Scientist: Which surface of the target does this nanobody cover?

Colleague: The target is a Holliday junction resolvase from the TACK group. The binder lies across part of a helix, the neighboring strands and some adjoining loops.

Scientist: Here is the target sequence: MNRQYARGRAYEYKALIKLREEGWLAQRSAASHSPIDIFAGKGAQTVLIQIKSGKARVKEADRQVLREWAQAFNAKAEIWHFQKRKAISVELVFP

And here is the starting nanobody: EVQLVESGGGLVQTGGSLRLSCTASGSISSFLGMGWYRQVPGTQYELVAGILRGGSTHYEDSVKGRFTISRDNAKNTLYLQMNSLKPEDTGMYYCAGKLRGEKPLSWGQGTQVTVSS

Predicted complex (target, then binder):
């Protein structure tokens, strides 16, 4: 099992739990070539989330794809950064 | 205003198939994105599948490999092909789309899908 892949899955699970505790209906995206890891809804609000672990940088091309999907579904787009011994850092990508 | 009307729902056995259709009163090429939502018990909706104007698709993890979203611009129709249906897929399915500008999503009235054991 690829450890980096398994770690990314663990962070997605952690994000899903947090979202659900806050009242969101959160689901994982299955698109293999999409930067969207999670779709979440709460009432009329929708947020699209990319999960990043460690010091990996998010490419501008991935940010643009997130913006396109967010525009097309009337949603916010965020990147959630997970690092050891740090609180989750949330970056707003769209609007 | 562009209206969306769903059809193709019904009662089907586990393992069966259905194809949902969503016909628009105007050109579907005007939508930046379109998708199929289903209502989870309570008041929440979940996006089952989405498609962008450029053809990129998204699927909820539990339906990937079983459901296929597509569109036919000439017929102004969005489709959801649902194969290998499970009782957990039971629900009201809604077509929705986002037009350009500061407009909310356009929604249809829904079509019921019921999957029996």
């Amino acid at each position: 099992m690829n450890r980096q892949y398994a770690r990314g899955r663990a962070y997605e699970y952690k994000a899903l739990i947090k979202l659900r505790e806050e009242g969101w209906l959160a689901q994982r995206s299955a698109a293999s070539h999409s930067p969207i890891d999670i779709f979440a809804g709460k009432g009329a609000q929708t947020v699209l989330i990319q999960i990043k672990s460690g010091k990996a940088r998010v490419k501008e091309a991935d940010r643009q794809v997130l913006r396109e999907w967010a525009q097309a579904f009337n949603a916010k787009a965020e990147i959630w950064h997970f690092q050891k011994r740090k609180a989750i850092s949330v970056e707003l990508v769209f609007p | 205003e562009v209206q969306l009307v769903e059809s193709g729902g019904g009662l089907v056995q586990t393992g069966g198939s259905l194809r949902l259709s969503c016909t628009a009163s105007g050109s579907i090429s005007s939508f930046l994105g379109m998708g199929w939502y289903r209502q989870v018990p309570g008041t929440q909706y979940e996006l089952v599948a989405g498609i962008l104007r450029g053809g990129s698709t998204h699927y909820e993890d539990s339906v990937k490999g079983r459901f296929t979203i597509s569109r036919d611009n000439a017929k102004n129709t969005l489709y959801l092909q649902m194969n290998s249906l499970k009782p957990e897929d039971t629900g009201m399915y809604y077509c929705a789309g986002k037009l350009r500008g500061e407009k909310p999503l356009s929604w249809g009235q829904g079509t019921q899908v019921t999957v029996s054991s």

Numbering is sequential along each chain, with no antibody scheme. What evidence do we have?

Colleague: All structures and outcomes are computed predictions, and nothing is measured. At the start, the binder's CDRs meet the target's helix around Trp69, Ala72 and Phe73, while its framework reaches the strands at Leu25, Gln27 and Arg28. Each candidate is compared with the parent, the best design so far.

Scientist: Take L32Y. The binder's Leu32, in CDR1, rests against the target's Ala72. What does tyrosine do there?

Colleague: Predicted binding is much weaker, and no reliable pose emerges. The larger ring may be hard to accommodate in this parent, but there are no dependable contacts to check that against.

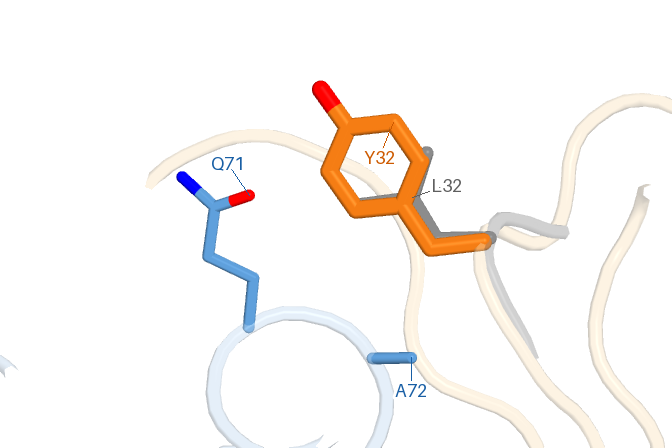
Close-up of L32Y overlaid on the parent's pose near Gln71 and Ala72, with the old side chain gray, the new one orange and target residues blue. Each close-up shows one of several predicted models, with close polar atoms joined by dashes; the text counts only contacts that most of the models share.

Scientist: What about G33R? Gly33, also in CDR1, only grazes the target's Ala72 and Phe73.

Colleague: This gives far weaker predicted binding, again without a settled pose. Glycine can let a backbone approach a helix closely, and a long, charged arginine probably has no room there.

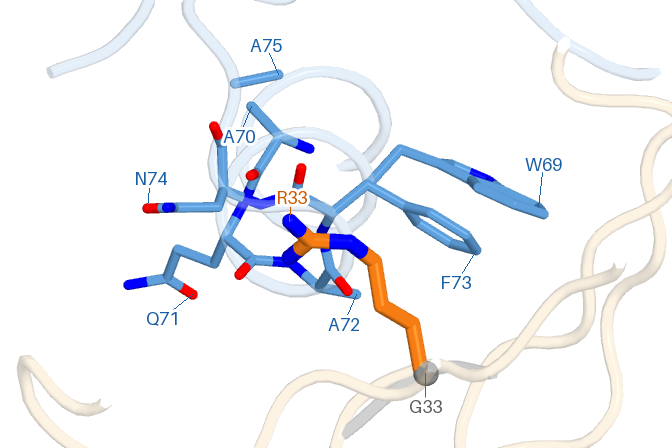
G33R overlaid on the parent's pose, beside target residues Trp69 through Ala75.

Scientist: P104S changes a CDR3 proline that just brushes the target's Asn74. How does it fare?

Colleague: Predicted binding is stronger, so this becomes the parent. Ser104 itself still hardly meets Asn74, but its neighbors shift. The binder's Lys103 gains a backbone hydrogen bond to Asn74, and its Lys98 trades packing on Asn74 for a hydrogen bond to the backbone of the target's Gln71. Removing proline's constraint may let the loop settle against the helix end.

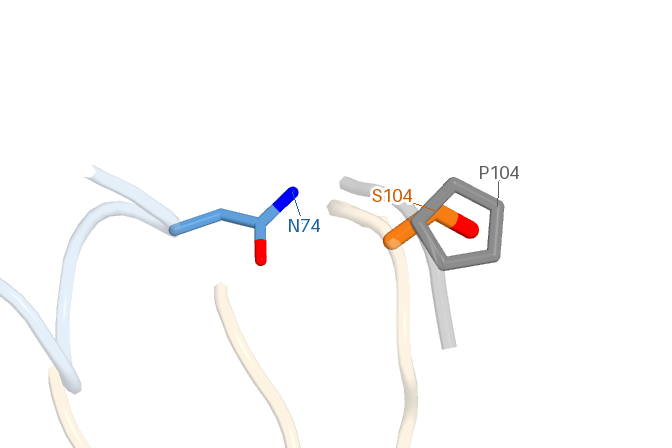
P104S beside the target's Asn74.

Scientist: Suppose G33V comes with H58N. Gly33 lies lightly against the helix, while His58, in CDR2, hydrogen-bonds to the target's Ser29 and packs against Ser29, Phe39 and Trp69.

Colleague: The pair makes predicted binding much weaker, and the binder's placement is uncertain. Valine could crowd the helix, as arginine may have, or asparagine could cover the aromatic rings poorly. This candidate cannot separate the two.

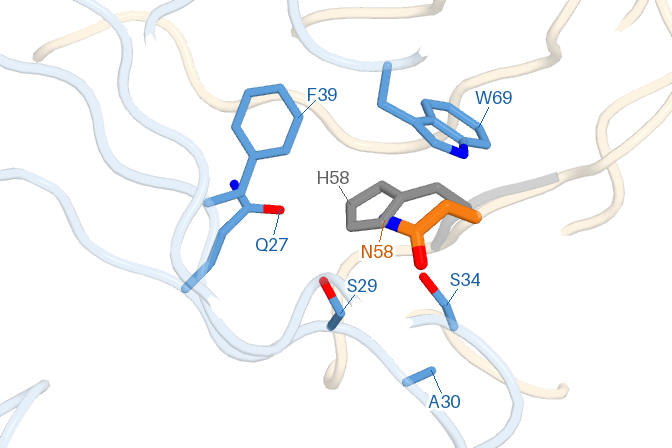
H58N overlaid on the parent's pose, near the target's Ser29, Phe39 and Trp69.

Scientist: And L32Y together with K103T? Leu32 contacts the target's Ala72, and Lys103 bonds through its backbone to Asn74.

Colleague: Predicted binding is stronger, and both changes carry forward. Tyr32 covers Gln71 as well as Ala72, and Thr103 keeps the backbone bond. The binder's Lys98 gives up its bond to Gln71 for a backbone-to-backbone bond with Ala72. Tyrosine was unfavorable in the starting design, so its effect seems to depend on CDR3, which now has both Thr103 and Ser104. Neither new change can take the credit alone.

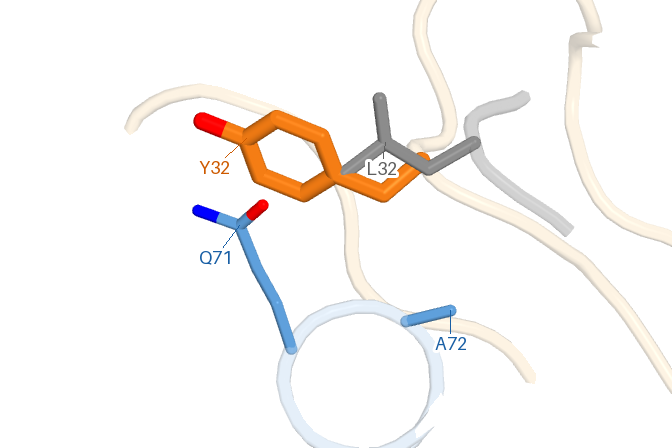
L32Y beside the target's Gln71 and Ala72.

Scientist: How about L52A with H58I? In CDR2, Leu52 lies on the target's Glu68 and Trp69, and His58 touches Ser29, Phe39 and Trp69.

Colleague: Much weaker binding is predicted, with no trustworthy pose. Both changes alter side chains that cover Trp69. Alanine may leave a gap, and isoleucine, which branches close to the backbone, may fit badly. Either could be responsible.

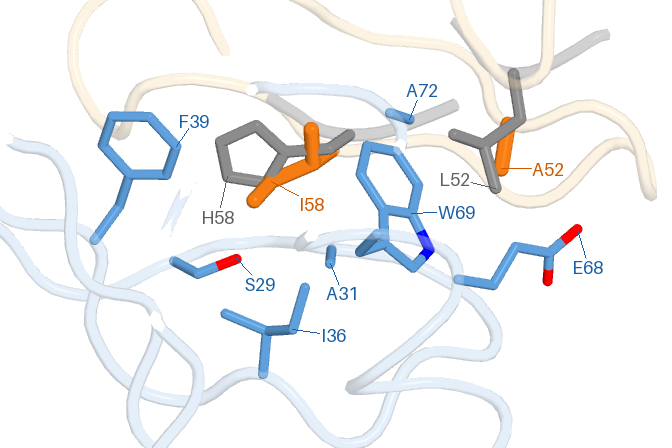
L52A and H58I, with target residues including Phe39, Glu68 and Trp69.

Scientist: Consider L52V with L105F. Leu52 covers Glu68 and Trp69, and Leu105, in CDR3, packs against the target's Phe73 and Asn74.

Colleague: Predicted binding comes out far weaker, although both new residues keep those partners. Hydrogen bonds even appear, from the binder's Ser56 to Trp69 and from its Lys98 to Gln71 and Asn74. In the framework, however, Tyr37 loses the target's Phe73, and Gln44 loses Gly23 and Lys42. The pair may shift how the binder sits, at a cost the new bonds do not repay.

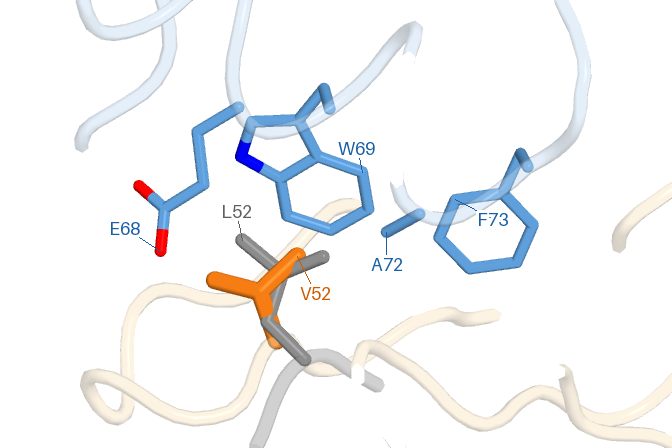
L52V with the target's Glu68, Trp69, Ala72 and Phe73.

Scientist: What happens with G50K? This CDR2 glycine has only glancing contact with the target's Trp69 and Phe73.

Colleague: Predicted binding is much weaker. The binder adopts a different pose, in which Lys50 has no consistent target contact. The original arrangement probably cannot fit a long, charged side chain against those rings.

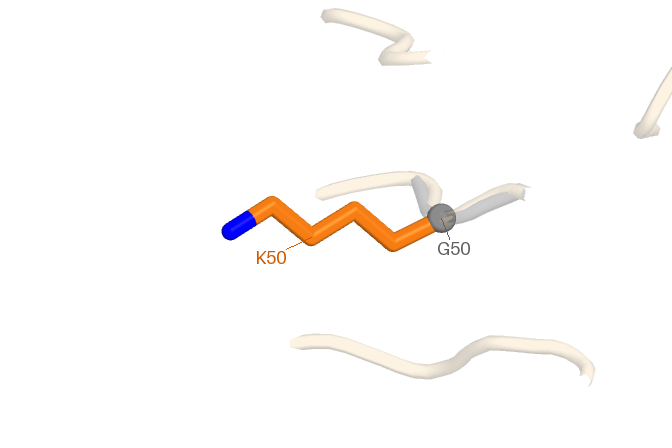
Close-up of G50K, with the parent overlaid on the candidate's pose.

Scientist: Y59E is in CDR2 too. Tyr59 forms a backbone-to-backbone hydrogen bond with the target's Ala30.

Colleague: Predicted binding is about the same, and the parent stays. Glu59 keeps the bond, though the binder's Asp61 no longer packs on Ala30. A bond made by the main chain need not depend on the side chain, which likely explains the tolerance.

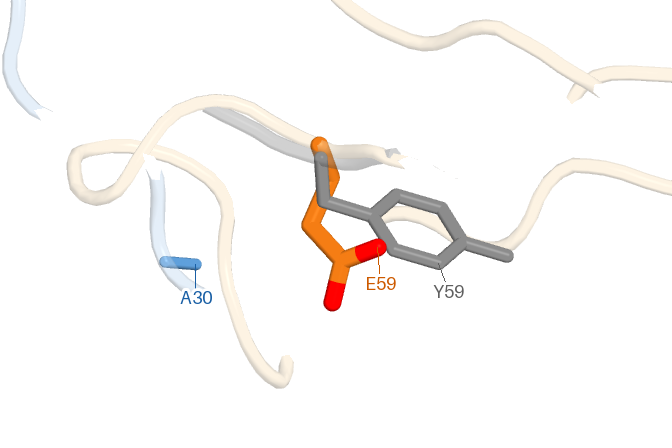
Y59E beside the target's Ala30.

Scientist: And T57Q, where the CDR2 threonine skims the target's Trp69?

Colleague: There is no appreciable change in predicted binding, so it is not kept. Gln57 is just as marginal to Trp69, and its extra length apparently finds no useful partner.

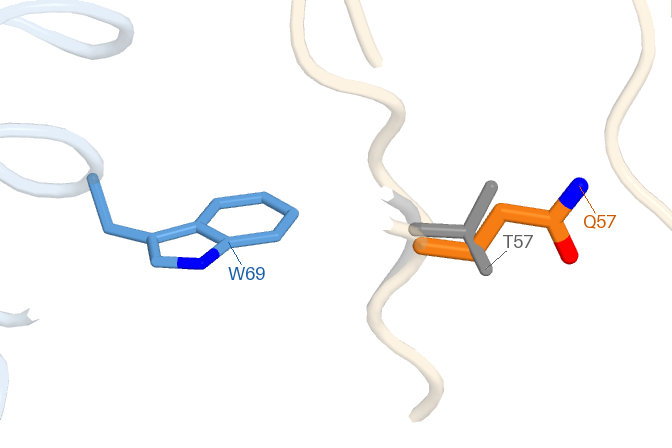
T57Q beside the target's Trp69.

Scientist: A96W puts tryptophan at the base of CDR3, where alanine just reaches the target's Phe73. What follows?

Colleague: Far weaker predicted binding, and no dependable pose. Two aromatic rings can pack well, but only given space. Alanine's light contact probably reflects a tight spot that tryptophan overfills.

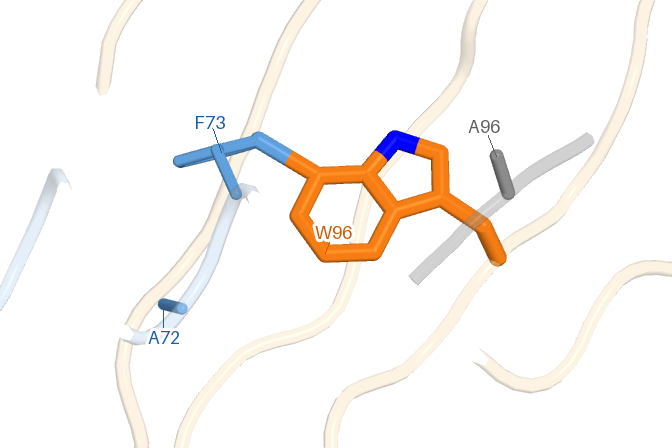
A96W with the target's Ala72 and Phe73.

Scientist: What about Y32S? The parent's Tyr32 lies across the target's Gln71 and Ala72.

Colleague: Predicted binding becomes much weaker. Ser32 scarcely reaches Ala72, and the binder's Lys98 loses its backbone bond to Ala72, though it now packs on Gln71. In this parent, the ring seems both to cover the helix and to help position CDR3. A hydroxyl on a short side chain is evidently no substitute.

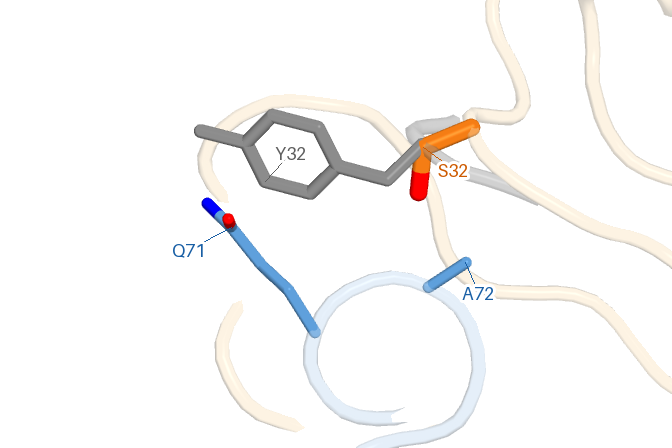
Y32S with the target's Gln71 and Ala72.

Scientist: Now G35N. Gly35, at the end of CDR1, makes faint contact with the target's Phe73.

Colleague: Here predicted binding is far weaker, and the pose is unresolved. Even a modest side chain may intrude on the space Phe73 occupies, and a polar amide would be costly to bury there.

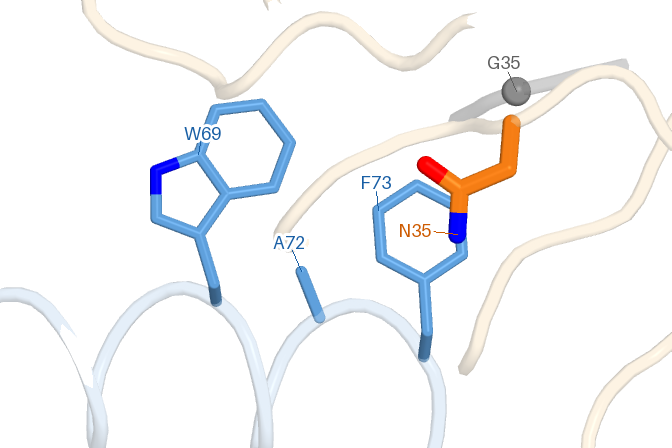
G35N overlaid on the parent's pose, near the target's Trp69, Ala72 and Phe73.

Scientist: What does Y59D do, given Tyr59's main-chain bond to the target's Ala30?

Colleague: It leaves predicted binding essentially unchanged, and the parent keeps tyrosine. Asp59 makes the same bond. As with glutamate, the backbone appears to be what matters.

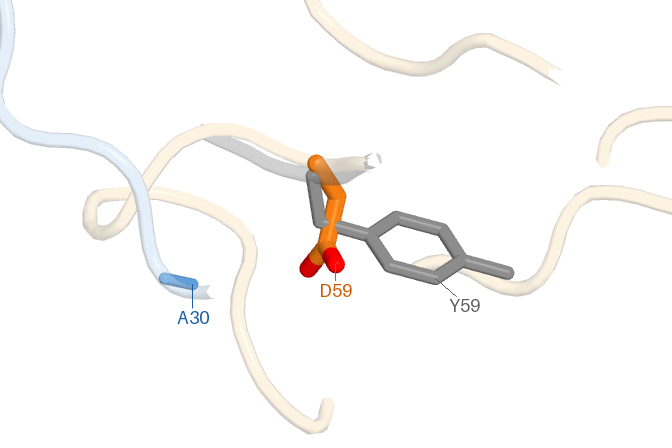
Y59D beside the target's Ala30.

Scientist: And G35K, replacing that glycine at the edge of the target's Phe73?

Colleague: Predicted binding is much weaker, with no convincing placement. Lysine and asparagine differ in length and charge yet fare alike, which suggests a shortage of room. Both are polar, though, so that could contribute too.

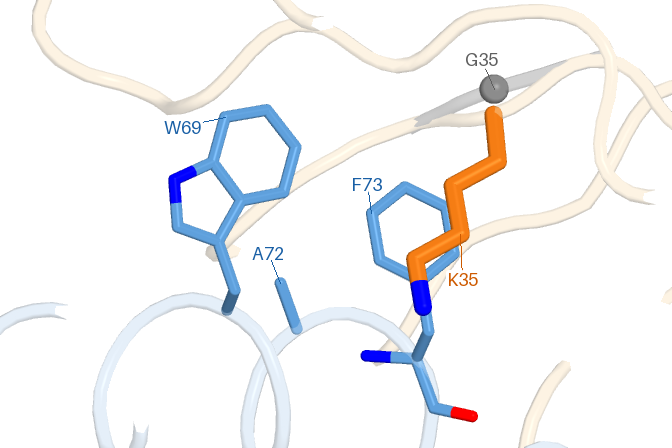
G35K overlaid on the parent's pose, near the target's Trp69, Ala72 and Phe73.

Scientist: H58L replaces the histidine that hydrogen-bonds to the target's Ser29 and packs there and on Phe39 and Trp69. What is the result?

Colleague: Stronger predicted binding, making this the new parent. Leu58 gives up Ser29 but keeps Phe39 and Trp69. A nonpolar side chain probably suits those rings well enough to outweigh the lost bond. The earlier isoleucine came with L52A, so it does not show that this position rejects nonpolar residues.

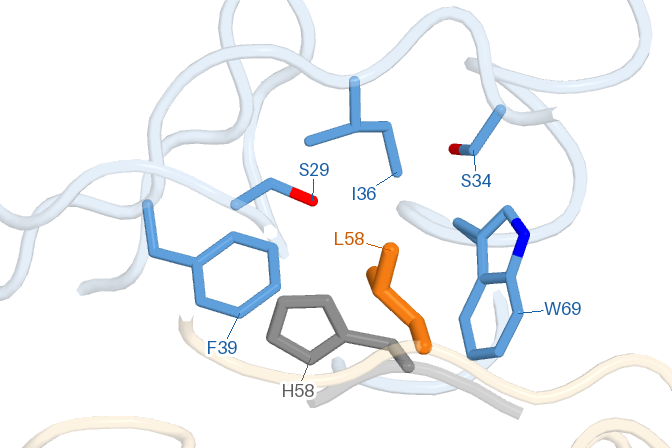
H58L among the target's Ser29, Ser34, Ile36, Phe39 and Trp69.

Scientist: How does L105I compare? Leu105 rests on the target's Phe73 and Asn74.

Colleague: Predicted binding is much weaker. Ile105 touches the same residues, and the binder's Lys98 gains packing and a hydrogen bond with Asn74. Yet three framework contacts go: Tyr37's bond to the target's Thr46, Gln44's packing on Gly41, and Asp61's on Ala30. The different branching may nudge the whole binder. The candidate with Phe105 also lost framework contacts, although it carried a second change.

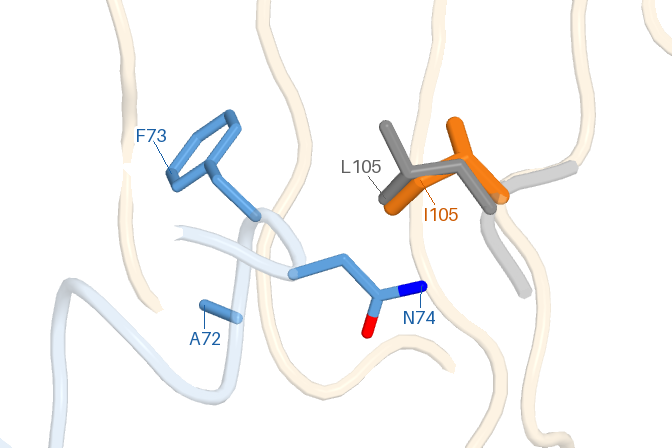
L105I with the target's Ala72, Phe73 and Asn74.

Scientist: And L58M, where the leucine sits against the target's Phe39 and Trp69?

Colleague: Predicted binding holds about level, so leucine stays. Met58 keeps both rings and also reaches the target's Ile36, while the binder's Lys98 gains a hydrogen bond to Asn74. The added contacts bring no clear benefit, perhaps because leucine already covers the important surface.

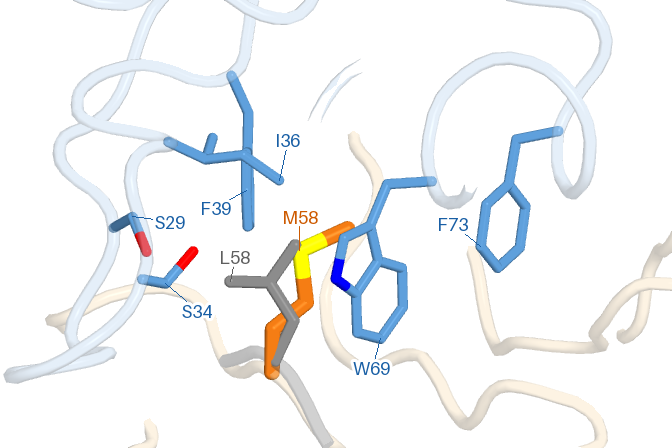
L58M among target residues including Ile36, Phe39 and Trp69.

Scientist: Which design comes out best overall?

Colleague: The one carrying L32Y, H58L, K103T and P104S. Its predicted binding is much stronger than the starting design's, and its interface is modelled with confidence. Its sequence is: EVQLVESGGGLVQTGGSLRLSCTASGSISSFYGMGWYRQVPGTQYELVAGILRGGSTLYEDSVKGRFTISRDNAKNTLYLQMNSLKPEDTGMYYCAGKLRGETSLSWGQGTQVTVSS

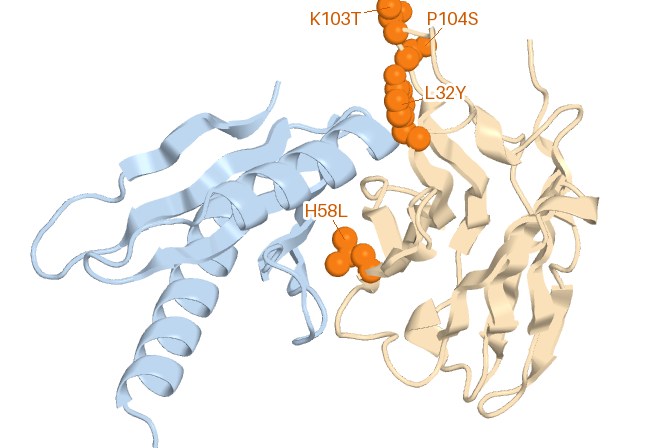
The whole final complex, with the target pale blue, the binder pale orange and side chains that differ from the start as orange spheres.

Scientist: So what does this target want from a binder?

Colleague: The predictions favor nonpolar cover for the target's aromatic residues: leucine or methionine at binder position 58 against Phe39 and Trp69, Leu52 on Trp69, and Leu47 and Leu105 on Phe73. They favor Tyr32 over Gln71 and Ala72 when CDR3 has Thr103 and Ser104, with the backbones of binder residues 98 and 103 bonding to Ala72 and Asn74.

The framework also carries the modelled interface, though these positions are not varied. Its Asp61 forms a salt bridge with the target's Arg28, Tyr37 bonds to Thr46, and Gln44 and Glu46 lie on Leu25. Binder positions 57 and 59 tolerate the polar replacements tried.

The predictions argue against enlarging the binder's Gly33, Gly35, Gly50 or Ala96, shrinking Tyr32 to serine, or reshaping Leu105. Beside this helix they favor keeping small residues small, since a light contact may mean there is no space left to fill.